# Editing a nanobody against a halobacterial output domain

## The starting design

The starting design was a 125-residue nanobody for which the model found no reliable placement on its target, a Halobacterial output domain-containing protein from Natrialbaceae. All structures and effects on binding described here were computed, not measured, and may be mistaken.

Target sequence, possibly one domain of the protein: MAQTESVSVQVVRKVADCEGVDPAALQPPLQTVIDTDALDSLFRLGDETTHADGVVEFTYKGYPVTVDSTGRVDVAQPRASNDCTSGETTE

Starting nanobody: QVQLQESGGGLVQAGGSLRLSCAASGGISGIEALGWFRQAPGKEREFVAASPLEGPVKYYADSVRGRFTISRDNAKNTVYLEMNSLKPEDTAVYYCAASRGSLSHVYRADPHPFWGQGTQVTVSS

In silico complex, binder last:
Amino acid sequence: MAQTESVSVQVVRKVADCEGVDPAALQPPLQTVIDTDALDSLFRLGDETTHADGVVEFTYKGYPVTVDSTGRVDVAQPRASNDCTSGETTE
Amino acid sequence: QVQLQESGGGLVQAGGSLRLSCAASGGISGIEALGWFRQAPGKEREFVAASPLEGPVKYYADSVRGRFTISRDNAKNTVYLEMNSLKPEDTAVYYCAASRGSLSHVYRADPHPFWGQGTQVTVSS
């Protein structure tokens, strides 16, 4: 397991970055909105029977969130003057 | 036992739109998700989109991402599939499905969902 963060943790971190708050302080907690264990299981590497070949979409705290087939988390704003996704790096 | 009734299929030009409906009736107790699959002639039935009955999460196949939108009306036990930017490749019989588990194409929790009768969608070029 070379992964450092689950998809659900990435969602919380990116939304917290957009709000400028500590991820631990986000309300409501993500797990009260979606089934975070199921979300993370969809993108767990090393399990040949569980893998992503589609997209997951939902809204958390008013932010549109998309998780693509590679497990990349994107958090969007309607009026973004800057990108909410921290770590804009090469894919 | 749950019964599923699809409607809204038809013939449409490429680039056009259709809205499918699936009303669930009877014993909905124990059903956790509603969704859509499709089957073109000579091909296997494939996942299109699903929505759990609770929570905001929506699942889509990559092939329909950005073109199709699933929604639901829990008061009517009805799920909708709004299909935009239709392509000839979208031609298929579209089936509503209900599951006691997930209908996500990446998490196969229910190998035997309940199926509707299907509605034909034909996209002409």

Residues are numbered sequentially along each chain, not by an antibody scheme. Each design was made from the current lead, initially the starting nanobody, and compared with it. Residues belong to the binder unless marked as the target's.

## The CDR2 and CDR3 loops

The first design combined V57R in CDR2 with H105L in CDR3. Without a dependable pose, neither old residue had known partners. The predicted effect was negative, and the edits were dropped. The new design could not be placed reliably either, so contacts offered no explanation.

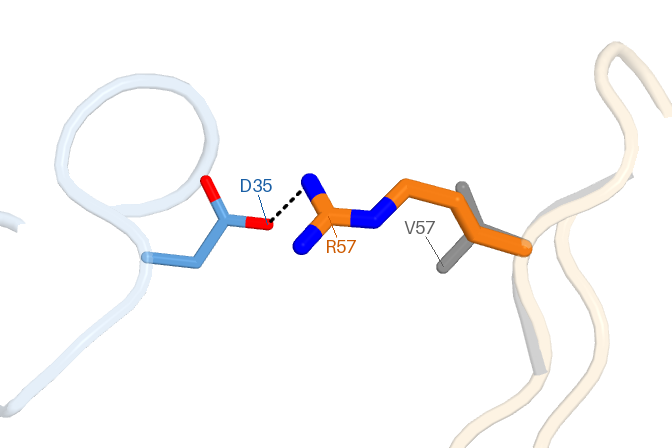
V57R near target D35, with the old binder overlaid on the new pose, the old side chain gray, the new one orange and target residues blue. Only one of the repeated predictions is pictured each time, with dashes for its possible hydrogen bonds; some don't hold up in repeat predictions, and the text doesn't count them.

V57I and R108F next changed two residues whose partners were likewise unknown. The pair was predicted to be neutral and was not kept. I57 lay against target I34 and F58, a natural setting for a hydrophobic side chain, while F108 found no consistent partner.

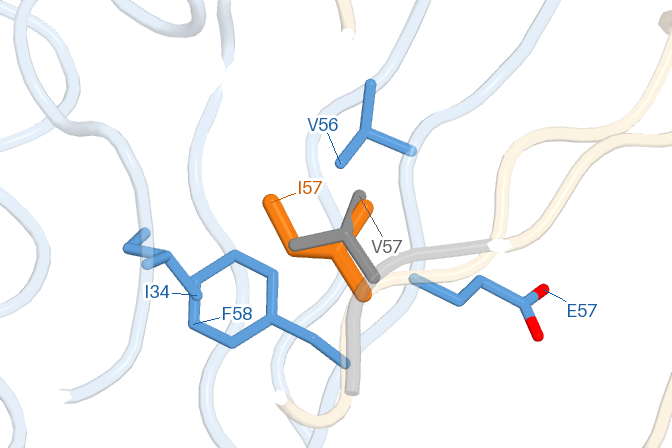
V57I with target I34, V56, E57 and F58.

P56E and R100E put glutamates into CDR2 and CDR3, again at positions with no established contacts. These edits were predicted to improve binding, and the design became the current lead. E56 only grazed target E57, F58 and T59, and E100 made no lasting contact. Removing proline may have let CDR2 change shape, but neither edit was tested alone.

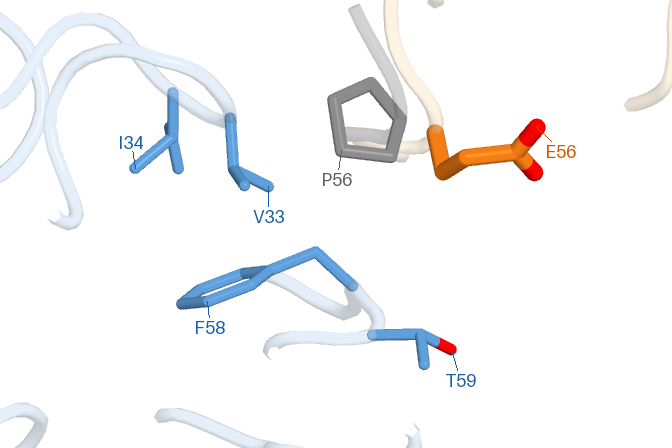
P56E with target V33, I34, F58 and T59.

V106I enlarged a CDR3 valine that rested against target L42. The model predicted essentially no change in binding, so valine stayed. I106 did not hold the contact, but neighboring Y107 took it up, perhaps compensating for the loss.

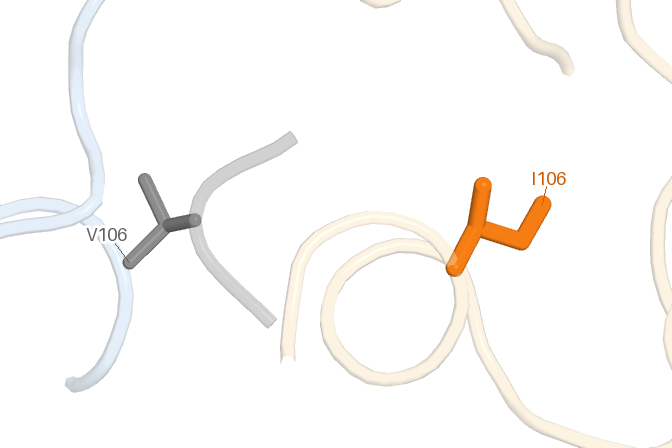
V106I, with the old binder overlaid on the new pose and no target residue close enough to draw.

## CDR2 and the target's Q31 to D35 segment

G55R was paired with S104D. The glycine had no regular partner, and the serine only brushed target L42. The pair was predicted to stabilize the complex and was carried forward. R55 hydrogen-bonded to the backbone of target Q31 and V33 and lay along target V33 and I34. Y60 gained contact with target V55, although D62 lost a hydrogen bond to target S69. Arginine offers both a long nonpolar stem and a tip that donates hydrogen bonds, making it a plausible source of the gain. D104 had no persistent contact here, but an indirect contribution could not be excluded.

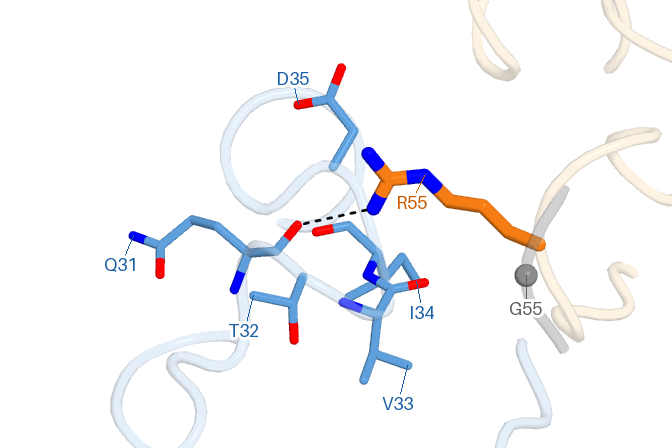
G55R with target Q31, T32, V33, I34 and D35.

In the next design, L53I changed a leucine with no consistent target contact, and Y107G removed a ring that touched target L42 and hydrogen-bonded to the backbone of target D53. The combination was predicted to be deleterious and was discarded. Neither new residue engaged the target, and R55 lost its bond to target Q31. Losing the tyrosine's contacts was the likelier cause, though L53I may have contributed.

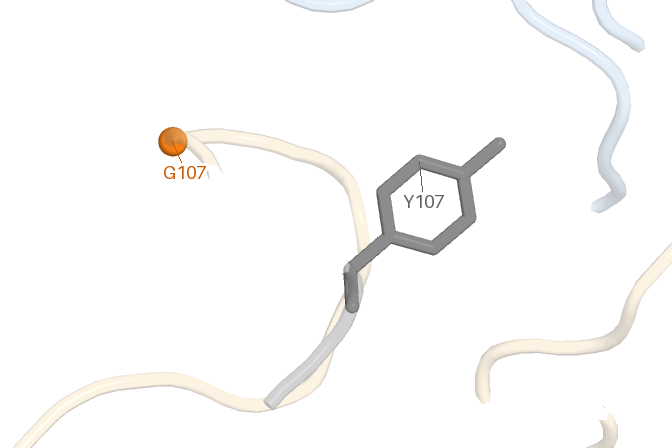
Y107G, with the old binder overlaid on the new pose and no target residue within drawing range.

R55M replaced the arginine that bonded to target Q31 and V33 and leaned on target V33 and I34. It came with R108Y, at a position without a stable contact. By the model, this design was less likely to bind, and the current lead stood. M55 touched target I34 and D35, Y108 found no partner, and D62 regained its bond to target S69. Methionine resembles arginine's stem but cannot supply its backbone hydrogen bonds, which probably mattered.

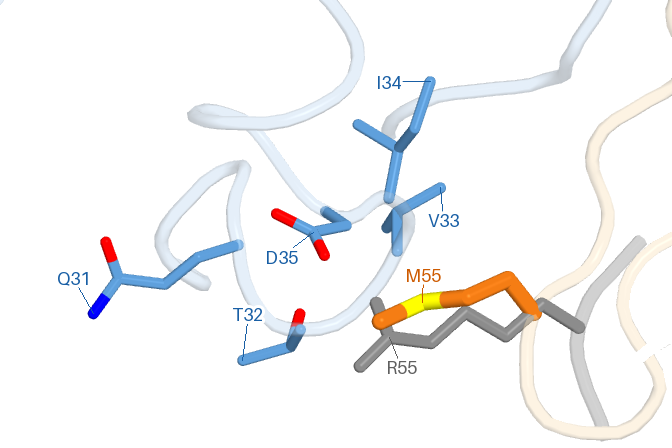
R55M with target Q31, T32, V33, I34 and D35.

R55L exchanged the same arginine for a branched side chain, while V57L lengthened a valine lying against target I34 and F58. Together they were predicted to impair binding and were set aside. L55 kept only the contact with target I34, whereas L57 added target V56. Y59 reached target G54 and V55 and L103 reached target L42, but Y60 left target V55. The extra packing apparently did not make up for the missing hydrogen bonds.

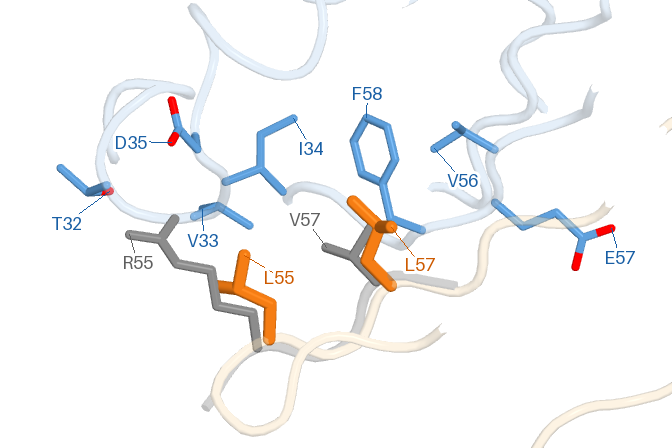
R55L and V57L with target T32, V33, I34, D35, V56, E57 and F58.

R55D and V57E placed acids at those two positions, where the old residues had both touched target I34. The predicted effect was strongly negative, and neither edit was kept. No reliable pose remained. Carboxylates cannot donate arginine's hydrogen bonds and are costly to bury against nonpolar residues. Repulsion from target D35 and E57 may have added to the penalty.

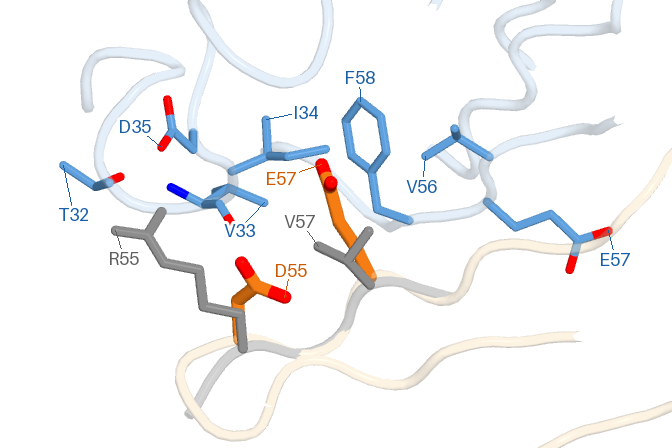
R55D and V57E overlaid on the earlier design's pose, with target T32, V33, I34, D35, V56, E57 and F58.

## Loop positions around the interface

P52M, made alone, replaced a CDR2 proline that had no sustained contact with the target. It was predicted to be highly beneficial, and this design became the current lead. M52 did not engage the target either. Instead, Y59 settled against target G54 and V55, and D62 hydrogen-bonded to target S69. The gain belonged to this edit but seemed indirect: releasing proline's backbone constraint, or changing the packing within the nanobody, may have positioned the following strand better.

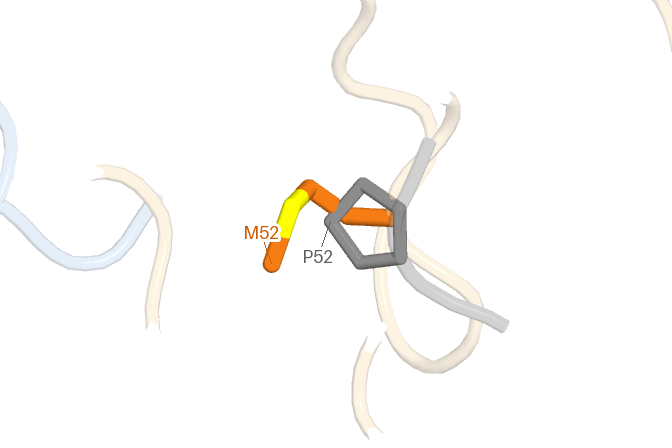
P52M, with no target residue near enough to draw.

G101L and A109L enlarged two small CDR3 residues, neither in regular contact with the target. The predicted effect was neutral, and the current lead was retained. Neither leucine found a partner, so the added hydrophobic surface probably had nothing on the target to cover.

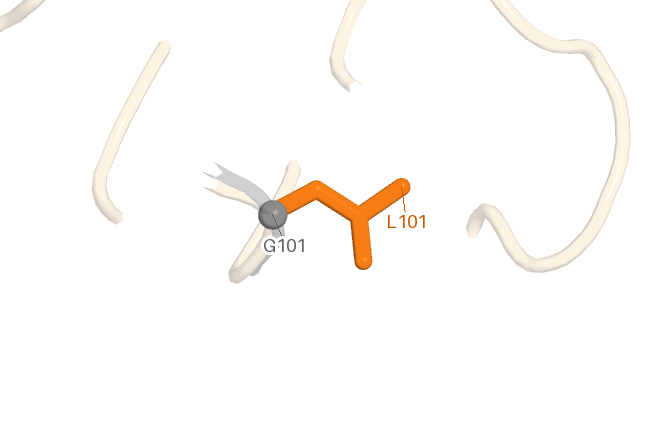
G101L, with no target residue close enough to appear.

S29F in CDR1 and H105R in CDR3 also altered residues with no lasting target contacts. Predicted binding stayed about the same, and the edits were not adopted. Both new side chains remained unengaged. Y107 gained a contact with target H51, with no evident benefit.

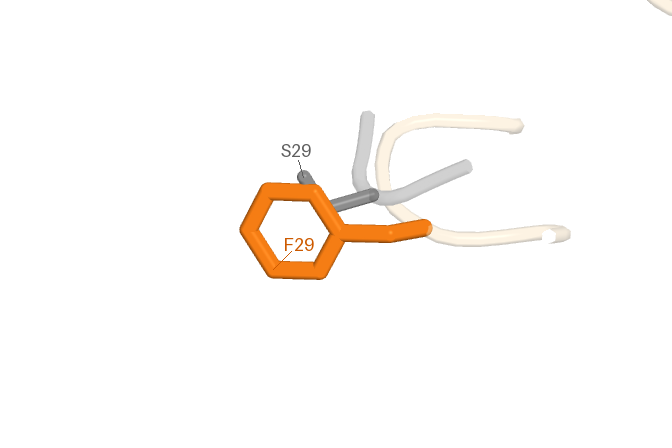
S29F, with no target residue within drawing range.

## Contacts around target I34 and L42

V57I returned, now with S102Y. In the current lead, V57 touched target I34, and S102 lightly brushed target D35 and A38. The design was predicted to destabilize the complex and was dropped. I57 added target F58 and L103 reached target L42, but Y102 only skimmed target D35. R55 lost its bond to target Q31 and its contact with target I34, and D104 lost a hydrogen bond to target S41. Since V57I had appeared in a neutral pair, the bulky tyrosine was a reasonable suspect, although that comparison involved a different background.

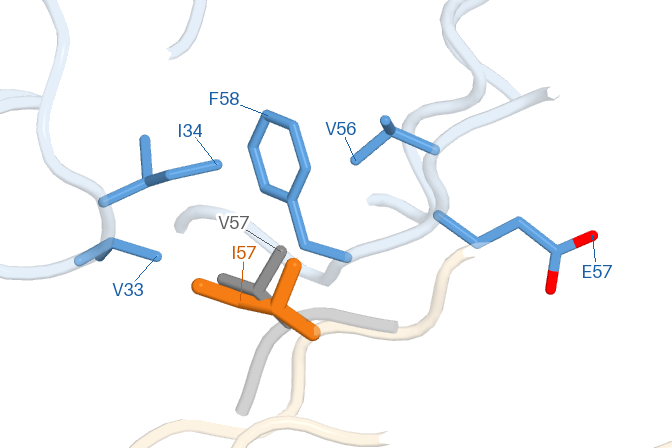
V57I with target V33, I34, V56, E57 and F58.

V57Y put a ring in place of the valine beside target I34. Its companion, D104E, lengthened an aspartate that by now nestled against target A38, S41 and L42 and hydrogen-bonded to target S41. The model judged this design far less likely to bind, and it was discarded. Y57 touched target I34 and F58, but both R55 and L103 lost target I34, and E104 kept only target A38. The ring may have crowded out its neighbors, and glutamate may have been too long for the serine bond. The two effects could not be separated.

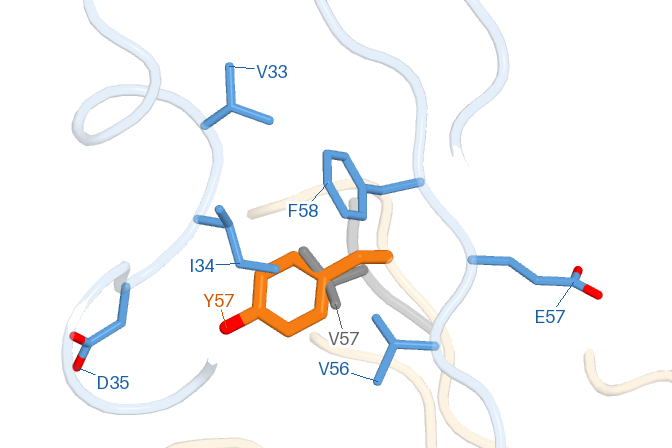
V57Y with target V33, I34, D35, V56, E57 and F58.

Y107W alone enlarged the ring resting on target L42. It was predicted to impair binding, so tyrosine stayed. W107 touched target L42 and D53 and L103 gained target L42, while D62 lost contact with target G54. The larger ring may have disturbed the fit nearby, though the contacts did not clearly explain the result.

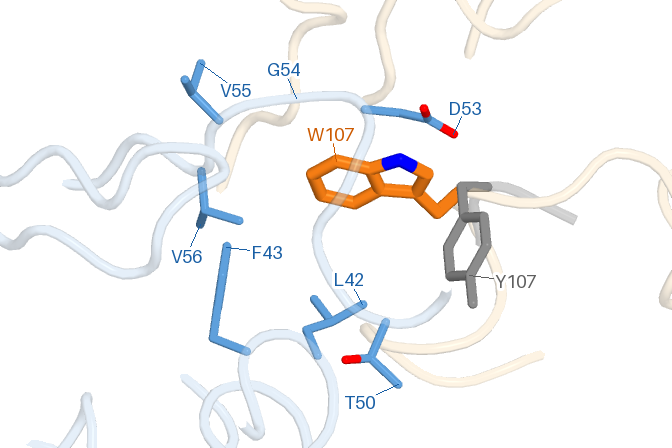
Y107W with target L42, F43, T50, D53, G54, V55 and V56.

R55L was then combined with L103K. The arginine had bonded to the backbone of target Q31 and lain along target V33 and I34, and the leucine had sat among target I34, L39 and V56. The pair was predicted to be severely deleterious and was not kept. The model could no longer place the nanobody reliably. R55L had retained a pose in an earlier design, suggesting that a charged lysine in this hydrophobic patch added substantially to the damage.

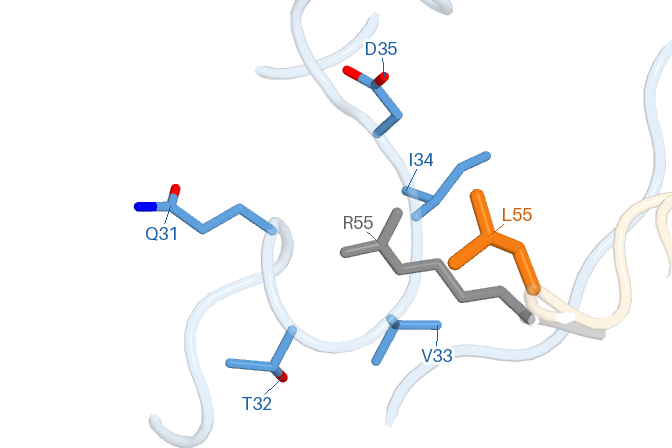
R55L with target Q31, T32, V33, I34 and D35.

## The assembled interface

The best design was the one produced by P52M, which also carried G55R, P56E, R100E and S104D. It was predicted to bind far better than the start, with moderate confidence in its interface.

Its sequence: QVQLQESGGGLVQAGGSLRLSCAASGGISGIEALGWFRQAPGKEREFVAASMLEREVKYYADSVRGRFTISRDNAKNTVYLEMNSLKPEDTAVYYCAASEGSLDHVYRADPHPFWGQGTQVTVSS

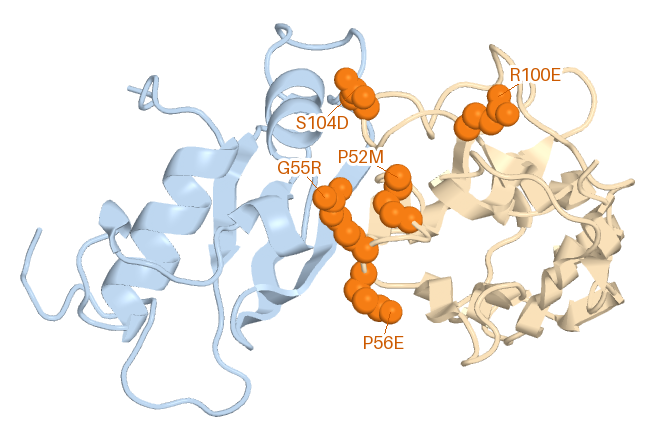
The whole final complex, with the target pale blue, the binder pale orange and side chains that differ from the start shown as orange spheres.

## What the target wants from a binder

The predictions favored pairing with an exposed strand of the target. K58, Y60 and D62 formed backbone hydrogen bonds with target E57, V55 and D53, respectively. Y59 covered target L42, G54, V55 and V56, R65 leaned on target V55, and D62 also bonded to target S69. Methionine rather than proline at 52 appeared to support this arrangement indirectly.

Around target I34, the model favored compact hydrophobic side chains, valine at 57 and leucine at 103, beside an arginine at 55 that could reach the backbone of target Q31. On the helix bearing target S41 and L42, it favored a short hydrogen-bond acceptor, aspartate, at 104 and tyrosine at 107.

The predictions argued against replacing R55, putting charge at 57 or 103, adding large rings at 57 or 102, lengthening D104, and removing or enlarging the ring at 107. Most of these warnings came from paired edits and remain tentative for any single position. Extra bulk at positions away from the target brought no predicted gain at 29, 101 or 109.